# Fitting a minibinder to a cyanobacterial ASCH domain protein

The starting design is a 63-residue minibinder, with two main helices joined by a loop, that cannot be placed reliably on its target, an ASCH domain-containing protein from Cyanophyceae.

Target sequence: MEINYPTNLKAISIHAPFAYAICLGLKREEYRTQPTKRRGWVLVHASLSKASDEYFTTYNINPSTVKRGAIIGAVKINGCTGSVGNWAYQLDTPVLFEQPIEEVKGKQAIFWGANSQELQFAFTLASQQIAKFLNTKELS

Starting binder: ERFELERFKSRREMFRYLFRLFRELQQRIQANGFTEESEELLQRIQRLYREYARSADEEDRQQ

Co-folded model of the target and the binder:
Amino acid sequence: MEINYPTNLKAISIHAPFAYAICLGLKREEYRTQPTKRRGWVLVHASLSKASDEYFTTYNINPSTVKRGAIIGAVKINGCTGSVGNWAYQLDTPVLFEQPIEEVKGKQAIFWGANSQELQFAFTLASQQIAKFLNTKELS
Amino acid sequence: ERFELERFKSRREMFRYLFRLFRELQQRIQANGFTEESEELLQRIQRLYREYARSADEEDRQQ
């Protein structure tokens, strides 16, 4: 049994306050110590970590509405600025999914792909939500 | 609201059912574009996937 999933699609794991801020369009940069040449769509995965939870109030995000261990949305990377040790991935076209894809464990890499049939199905669902967003945006 | 997947005897059978629904969704979108019917099917698939994923997590916690 095979799923036709987008093999180049990757996810990035981010602490929940920043993950939600990104998908809501409140935060337009993601900071990392390494640069990236990746451009286009990436899935935003809210990690299980609670380390940055004080930042929910900064973005007026209600913590009770948050899903963790979940693909909550997507965003496009359109650039990378900065210098050695301090890089900002430039983001646009944020999407917050109406139905987050829950029960998804993150991976150690900055950008990680689907290495199981279940995760491939999850990525395929996420790509359909991106396609739906683009179709709705075109019609509005 | 238990759960179209409850009738299946294994997680493999549950996943096969989800896969068939997703194939149907892709065919409908290809033939008719994004419609109210395809939206409803997508939302159904996502609800069922959440149930499928929760069942795996519950089994792992119990073992």

All structures and binding effects here are computed, not measured. Each variant is made from the incumbent, the best design so far, and compared with it.

## The second helix

Is predicted binding increased, decreased or unchanged by Gln43His + Ala53His? Decreased, so the starting design remains the incumbent. Both mutations put an imidazole ring on the binder's second helix. Neither design has a dependable pose, so contacts cannot explain the difference.

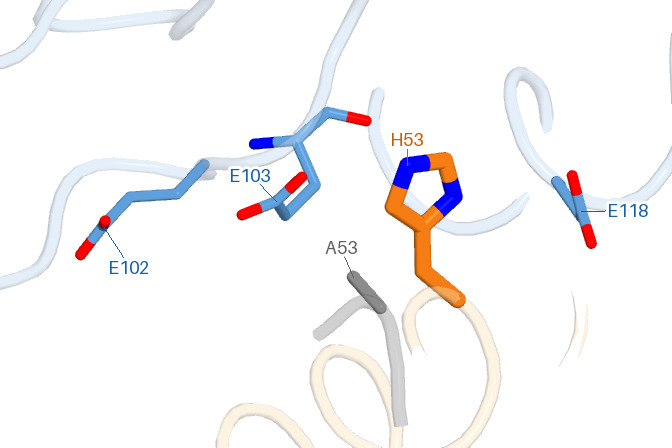
Ala53His is shown with the old side chain gray, the new one orange, and target Glu102, Glu103 and Glu118 blue. The close-ups each come from a single predicted structure, whose polar contacts are dashed; a bond that most other predictions lack is treated as absent in the text.

In which direction does Tyr49His + Asp57Arg push predicted binding? Sharply upward, and this variant becomes the incumbent. The binder now adopts a definite pose, with His49 against target Phe121 and Leu125, and Arg57 forming a salt bridge to target Glu103. The smaller ring may fit the hydrophobic patch better, and arginine may turn repulsion into attraction, but their contributions cannot be separated.

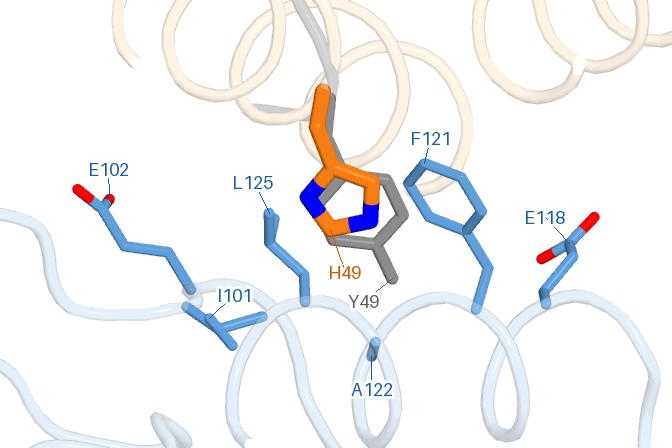
Tyr49His is shown with target residues including Phe121, Ala122 and Leu125.

## The loop and its flanking helices

After Phe34Tyr + Ile45Leu, is the binder expected to bind more or less avidly? Far less avidly, it seems. In the incumbent, loop residue Phe34 rests against target Ala131, Lys132 and Asn135, while Ile45 in the second helix grazes target Phe121 and Leu125. Adding a hydroxyl and moving a branch are modest changes, yet the pose becomes uncertain, which suggests a sensitive fit at one or both sites.

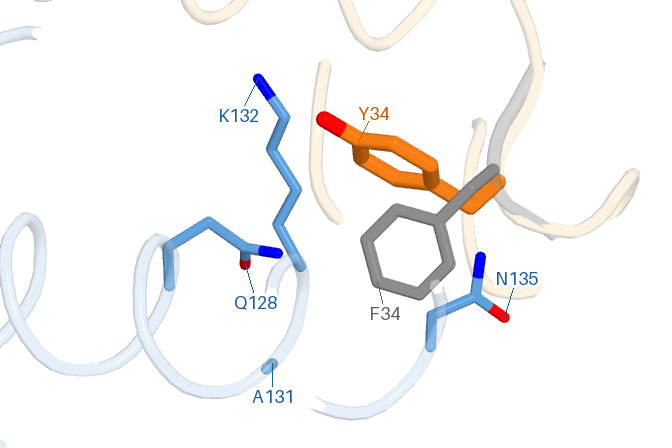
Phe34Tyr is laid onto the earlier pose, with target Gln128, Ala131, Lys132 and Asn135.

What consequence does Ile29Ser + Ile45Lys have for modelled binding? It becomes much weaker, with no reliable placement. Ile29 in the first helix only brushes target Gln128, and Ile45 also makes little contact. The isoleucines may support the binder's own fold, or lysine may bring an unwelcome charge toward target Phe121 and Leu125.

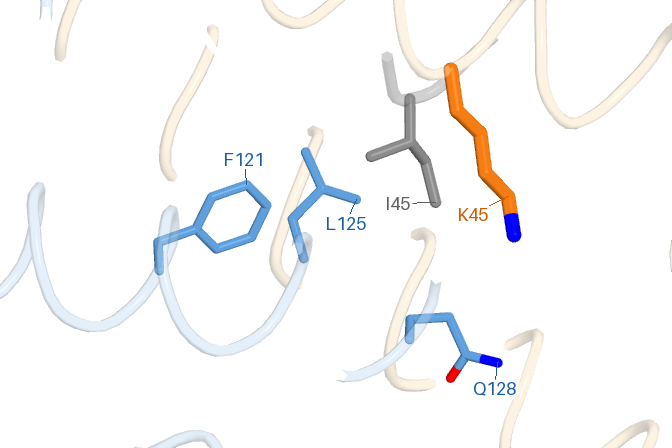
Ile45Lys is laid onto the earlier pose, with target Phe121, Leu125 and Gln128.

Does Phe34Met + Leu42Arg leave predicted binding increased, decreased or unchanged? Greatly decreased, and the pose is unresolved. The loop loses its aromatic ring, while a long, charged side chain replaces a second-helix leucine that lightly meets target Leu125, Gln128 and Lys132. Lost packing or repulsion from that lysine could be responsible.

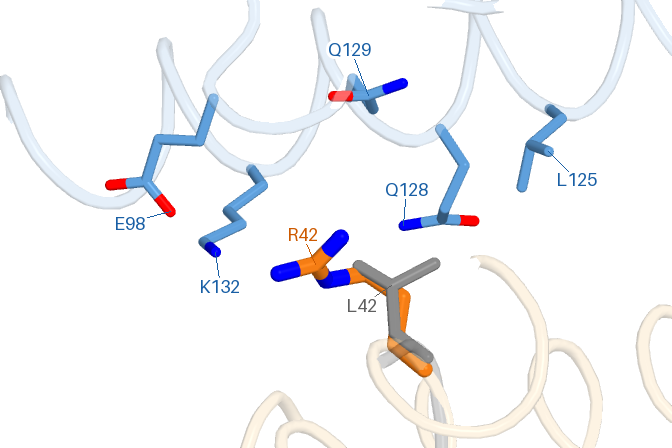
Leu42Arg is laid onto the earlier pose, with target residues including Leu125, Gln128 and Lys132.

## Charged contacts along the second helix

In which direction does Arg50Tyr + Ala53His move computed binding? Steeply downward. The incumbent's Arg50 hydrogen-bonds to target Gln99 and lies against Glu102, while its Ala53 meets target Glu103. With rings at both positions, no clear pose remains. Crowding where the small alanine sits is one possible cause.

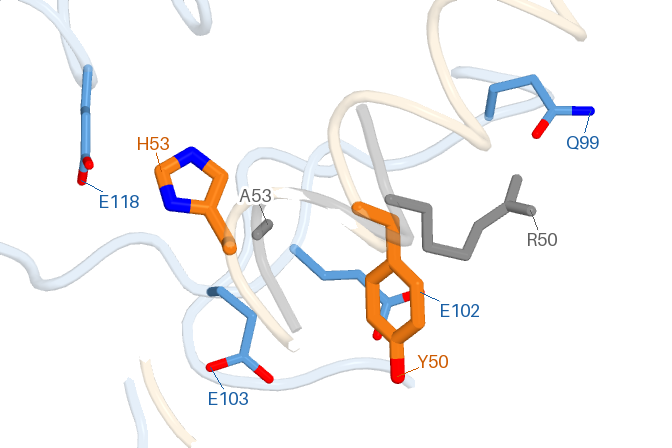
Arg50Tyr + Ala53His is shown with target Gln99, Glu102, Glu103 and Glu118.

With Glu39Ala + Leu42Phe, does the modelled binder hold on more or less avidly? Much less avidly, it appears, and its placement becomes uncertain. Binder Glu39 sits near the like-charged target Glu98 but also forms a salt bridge with target Lys132. Alanine gives up that bridge, and phenylalanine may be too bulky for the space Leu42 occupies.

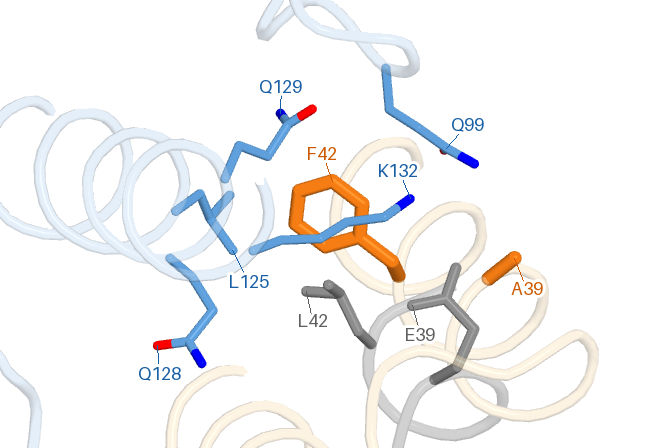
Glu39Ala + Leu42Phe is shown with target Gln99, Leu125, Gln128, Gln129 and Lys132.

What does Leu18Ile + Arg57Glu do to predicted binding? It becomes far weaker, with no settled pose. Glutamate cannot keep Arg57's salt bridge to target Glu103 and would probably repel it. In the first helix, isoleucine may also disturb the fit of Leu18 against target Phe121, so charge need not be the whole explanation.

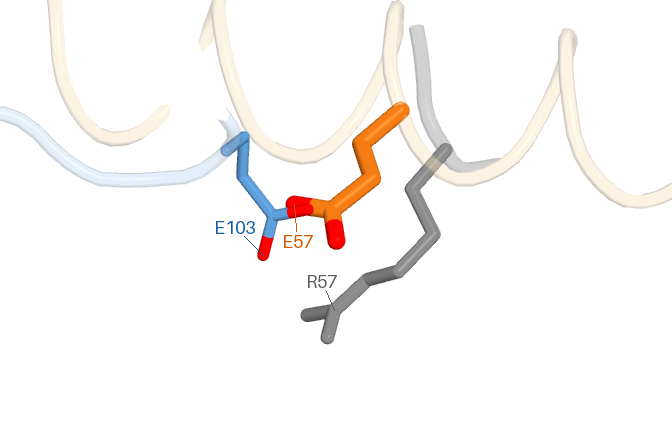
Arg57Glu is laid onto the earlier pose, with target Glu103.

## The face of the first helix

Is computed binding increased, decreased or unchanged after Leu18Asp + Phe34Thr? Strongly decreased, and the binder has no dependable position. Aspartate puts a charge where leucine meets target Phe121, which is probably costly to bury. Threonine offers much less surface than Phe34 to target Ala131, Lys132 and Asn135.

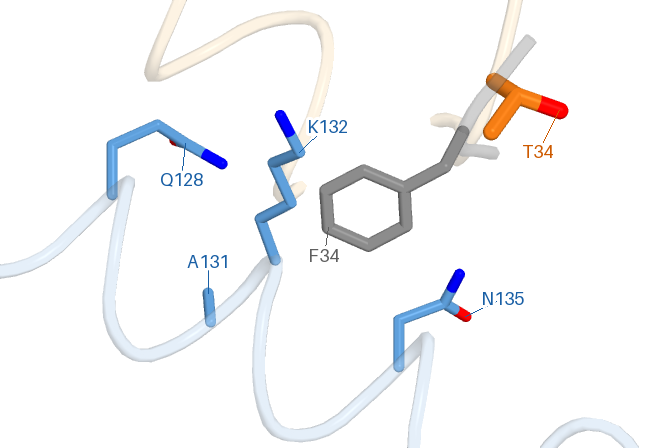
Phe34Thr is laid onto the earlier pose, with target Gln128, Ala131, Lys132 and Asn135.

Which way does Phe22Met + Gln46Thr push predicted binding? Upward, and both mutations join the incumbent. Met22 keeps phenylalanine's contacts with target Phe121, Thr124 and Leu125, and trades Gln128 for Ile3. In the second helix, Thr46 gives up target Leu125 but keeps the Gln99 contact and the hydrogen bond to Gln129.

Elsewhere, binder Arg23 now reaches target Met1 and Ile3, binder Gln26 also meets Ile3, and binder Glu39 is no longer close to target Glu98. A flexible methionine, a shorter threonine or both may let the first helix settle toward the target's N-terminus.

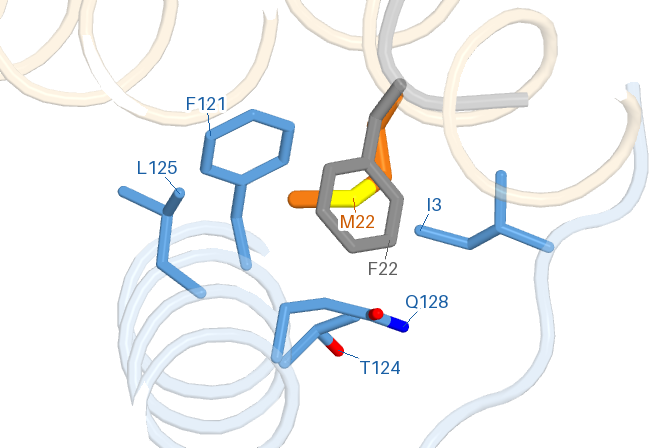
Phe22Met is shown with target Ile3, Phe121, Thr124, Leu125 and Gln128.

After Phe15Ile + Met22Pro, is binding predicted to be more or less avid? Far less avid, it seems, and the pose is lost. Phe15 lies against target Gln117, Glu118 and Phe121, and isoleucine offers less surface there. Proline removes Met22's reach across the hydrophobic patch and, lacking a backbone NH, probably distorts the helix.

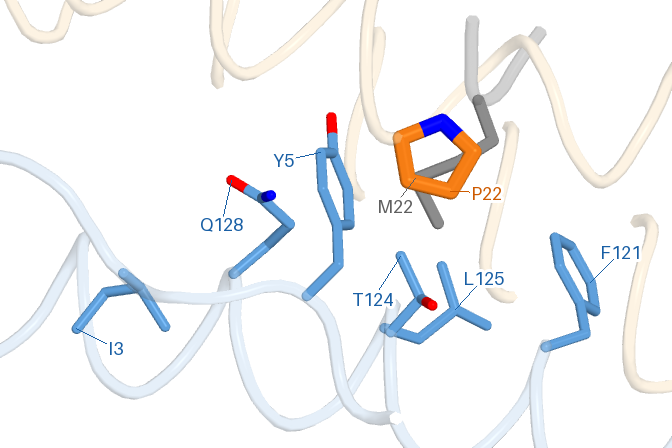
Met22Pro is shown with target residues including Ile3, Phe121, Thr124 and Leu125.

What consequence does Phe15Trp + Phe19Gln have for computed binding? It becomes stronger, making this the incumbent. Trp15 retains target Gln117, Glu118 and Phe121 as partners, and Gln19 retains Ile3. Meanwhile, binder Leu42 loses touch with target Lys132, and Thr46 loses its hydrogen bond to target Gln129. The contacts do not explain the gain, though the larger indole may cover the same patch more fully.

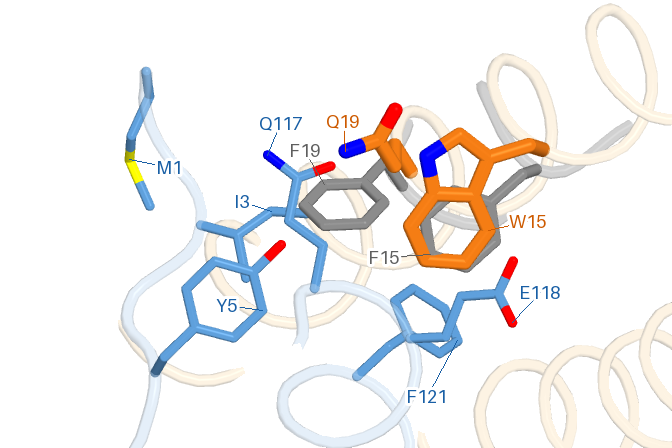
Phe15Trp + Phe19Gln is shown with target residues including Ile3, Gln117, Glu118 and Phe121.

## The polar rim and its neighbours

Does Leu18Met + Gln43Ala increase predicted binding, decrease it or leave it unchanged? It is about unchanged, so the incumbent stays. Met18 meets target Phe121 as leucine does, Ala43 keeps only a trace of glutamine's contact with target Gln99, and binder Tyr52 loses its hydrogen bond to target Glu118. A flexible hydrophobic side chain appears acceptable at position 18.

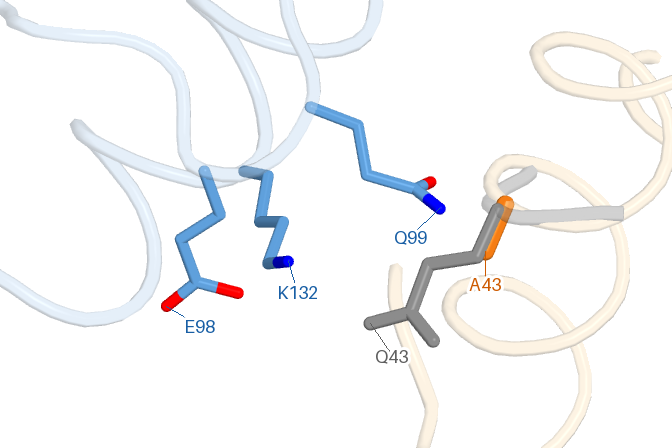
Gln43Ala is shown with target Glu98, Gln99 and Lys132.

In which direction does Arg50Ala + Glu59Ile push modelled binding? Hardly anywhere, and the incumbent is kept. Ala50 only skims target Glu102 and Glu103, and the salt bridges from binder Arg50 and Arg54 to Glu102 disappear. Position 59 makes no steady target contact either way. Those bridges may be worth little, as is common where water competes for the charges.

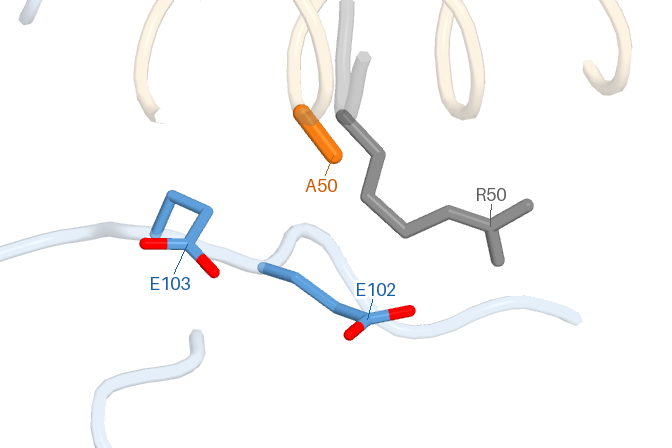
Arg50Ala is shown with target Glu102 and Glu103.

After Gln43Ala + Glu58Gln, is the binder expected to bind more or less avidly? Apparently neither, so the pair is not adopted. Alanine again thins the contact with target Gln99, while position 58, late in the second helix, has no consistent target partner before or after. Binder Gln43 looks dispensable.

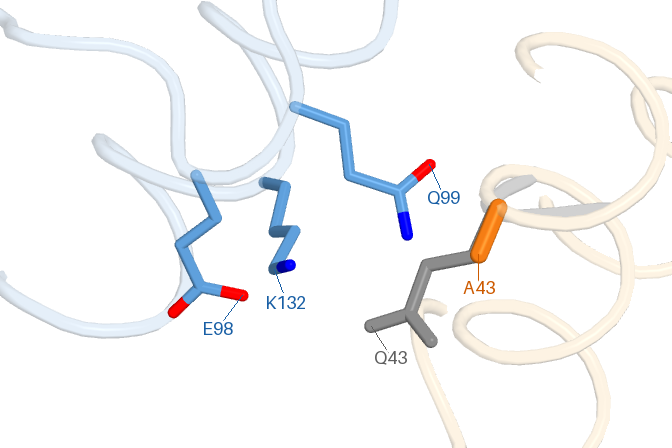
Gln43Ala is shown with target Glu98, Gln99 and Lys132.

What effect does Leu18Phe + Leu42Pro have on predicted binding? It becomes much weaker, with no trustworthy pose. Proline replaces a leucine resting on target Gln128 and probably disrupts the second helix. A rigid ring at binder position 18 could also crowd target Phe121 where leucine and methionine fit.

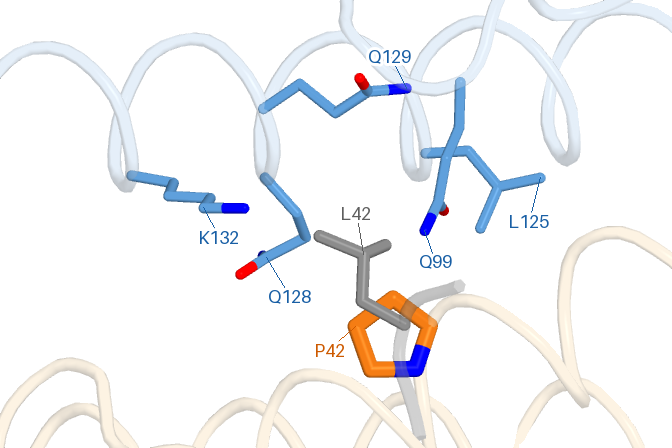
Leu42Pro is shown with target Gln99, Leu125, Gln128, Gln129 and Lys132.

Is computed binding increased, decreased or unchanged by Glu39Asp + Arg50Ala? Essentially unchanged, and the incumbent stands. Asp39 adds a salt bridge to the existing contact with target Lys132 but approaches the negative Glu98. Binder positions 50 and 54 again lose their bridges to target Glu102, and binder Arg47 replaces Gln43 against target Gln99. These shifts may cancel, or each may be small.

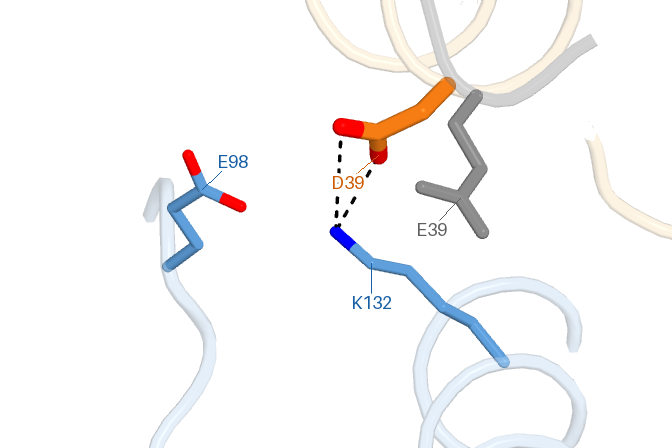
Glu39Asp is shown with target Glu98 and Lys132.

## The whole interface

The best design overall carries Phe15Trp + Phe19Gln + Phe22Met + Gln46Thr + Tyr49His + Asp57Arg. It has a confidently modelled interface and is predicted to bind far better than the start.

Final binder: ERFELERFKSRREMWRYLQRLMRELQQRIQANGFTEESEELLQRITRLHREYARSAREEDRQQ

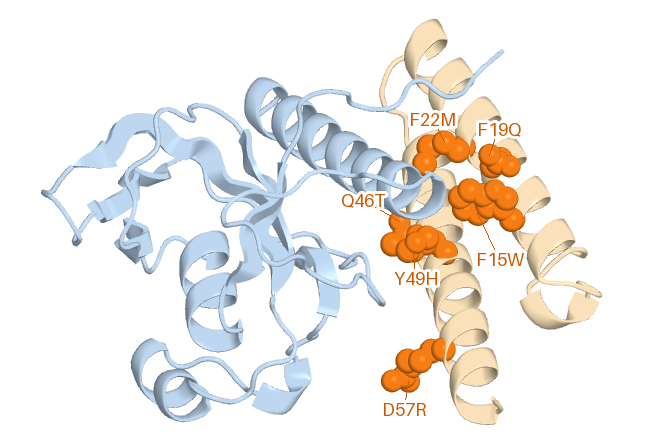
The final complex shows the target in pale blue and the binder in pale orange, with side chains that differ from the start as orange spheres.

The predictions favor covering target Phe121 and Leu125 from both helices. The binder does this with a large aromatic at 15, leucine or methionine at 18, flexible methionine at 22, isoleucine at 45 and a compact histidine ring at 49. Its Gln19, Met22, Arg23 and Gln26 extend the interface to target Ile3, and Gln26 hydrogen-bonds to the backbone of target Asn4.

Around this centre, they favor binder Phe34 against target Ala131, Lys132 and Asn135, binder Leu42 by target Gln128, and a short Thr46 by target Gln99 and Ile101. Facing target Glu103, they favor a small residue at 53 and a positive one at 57. Binder positions 43 and 50 tolerate alanine, 39 accepts either acidic residue, and 58 and 59 can give up their charge.

Because the mutations come in pairs, individual preferences remain inferences. With that caution, the predictions favor avoiding proline within the helices, charge at binder positions 18, 42 and 45, an acid facing target Glu103, and replacement of the loop's phenylalanine.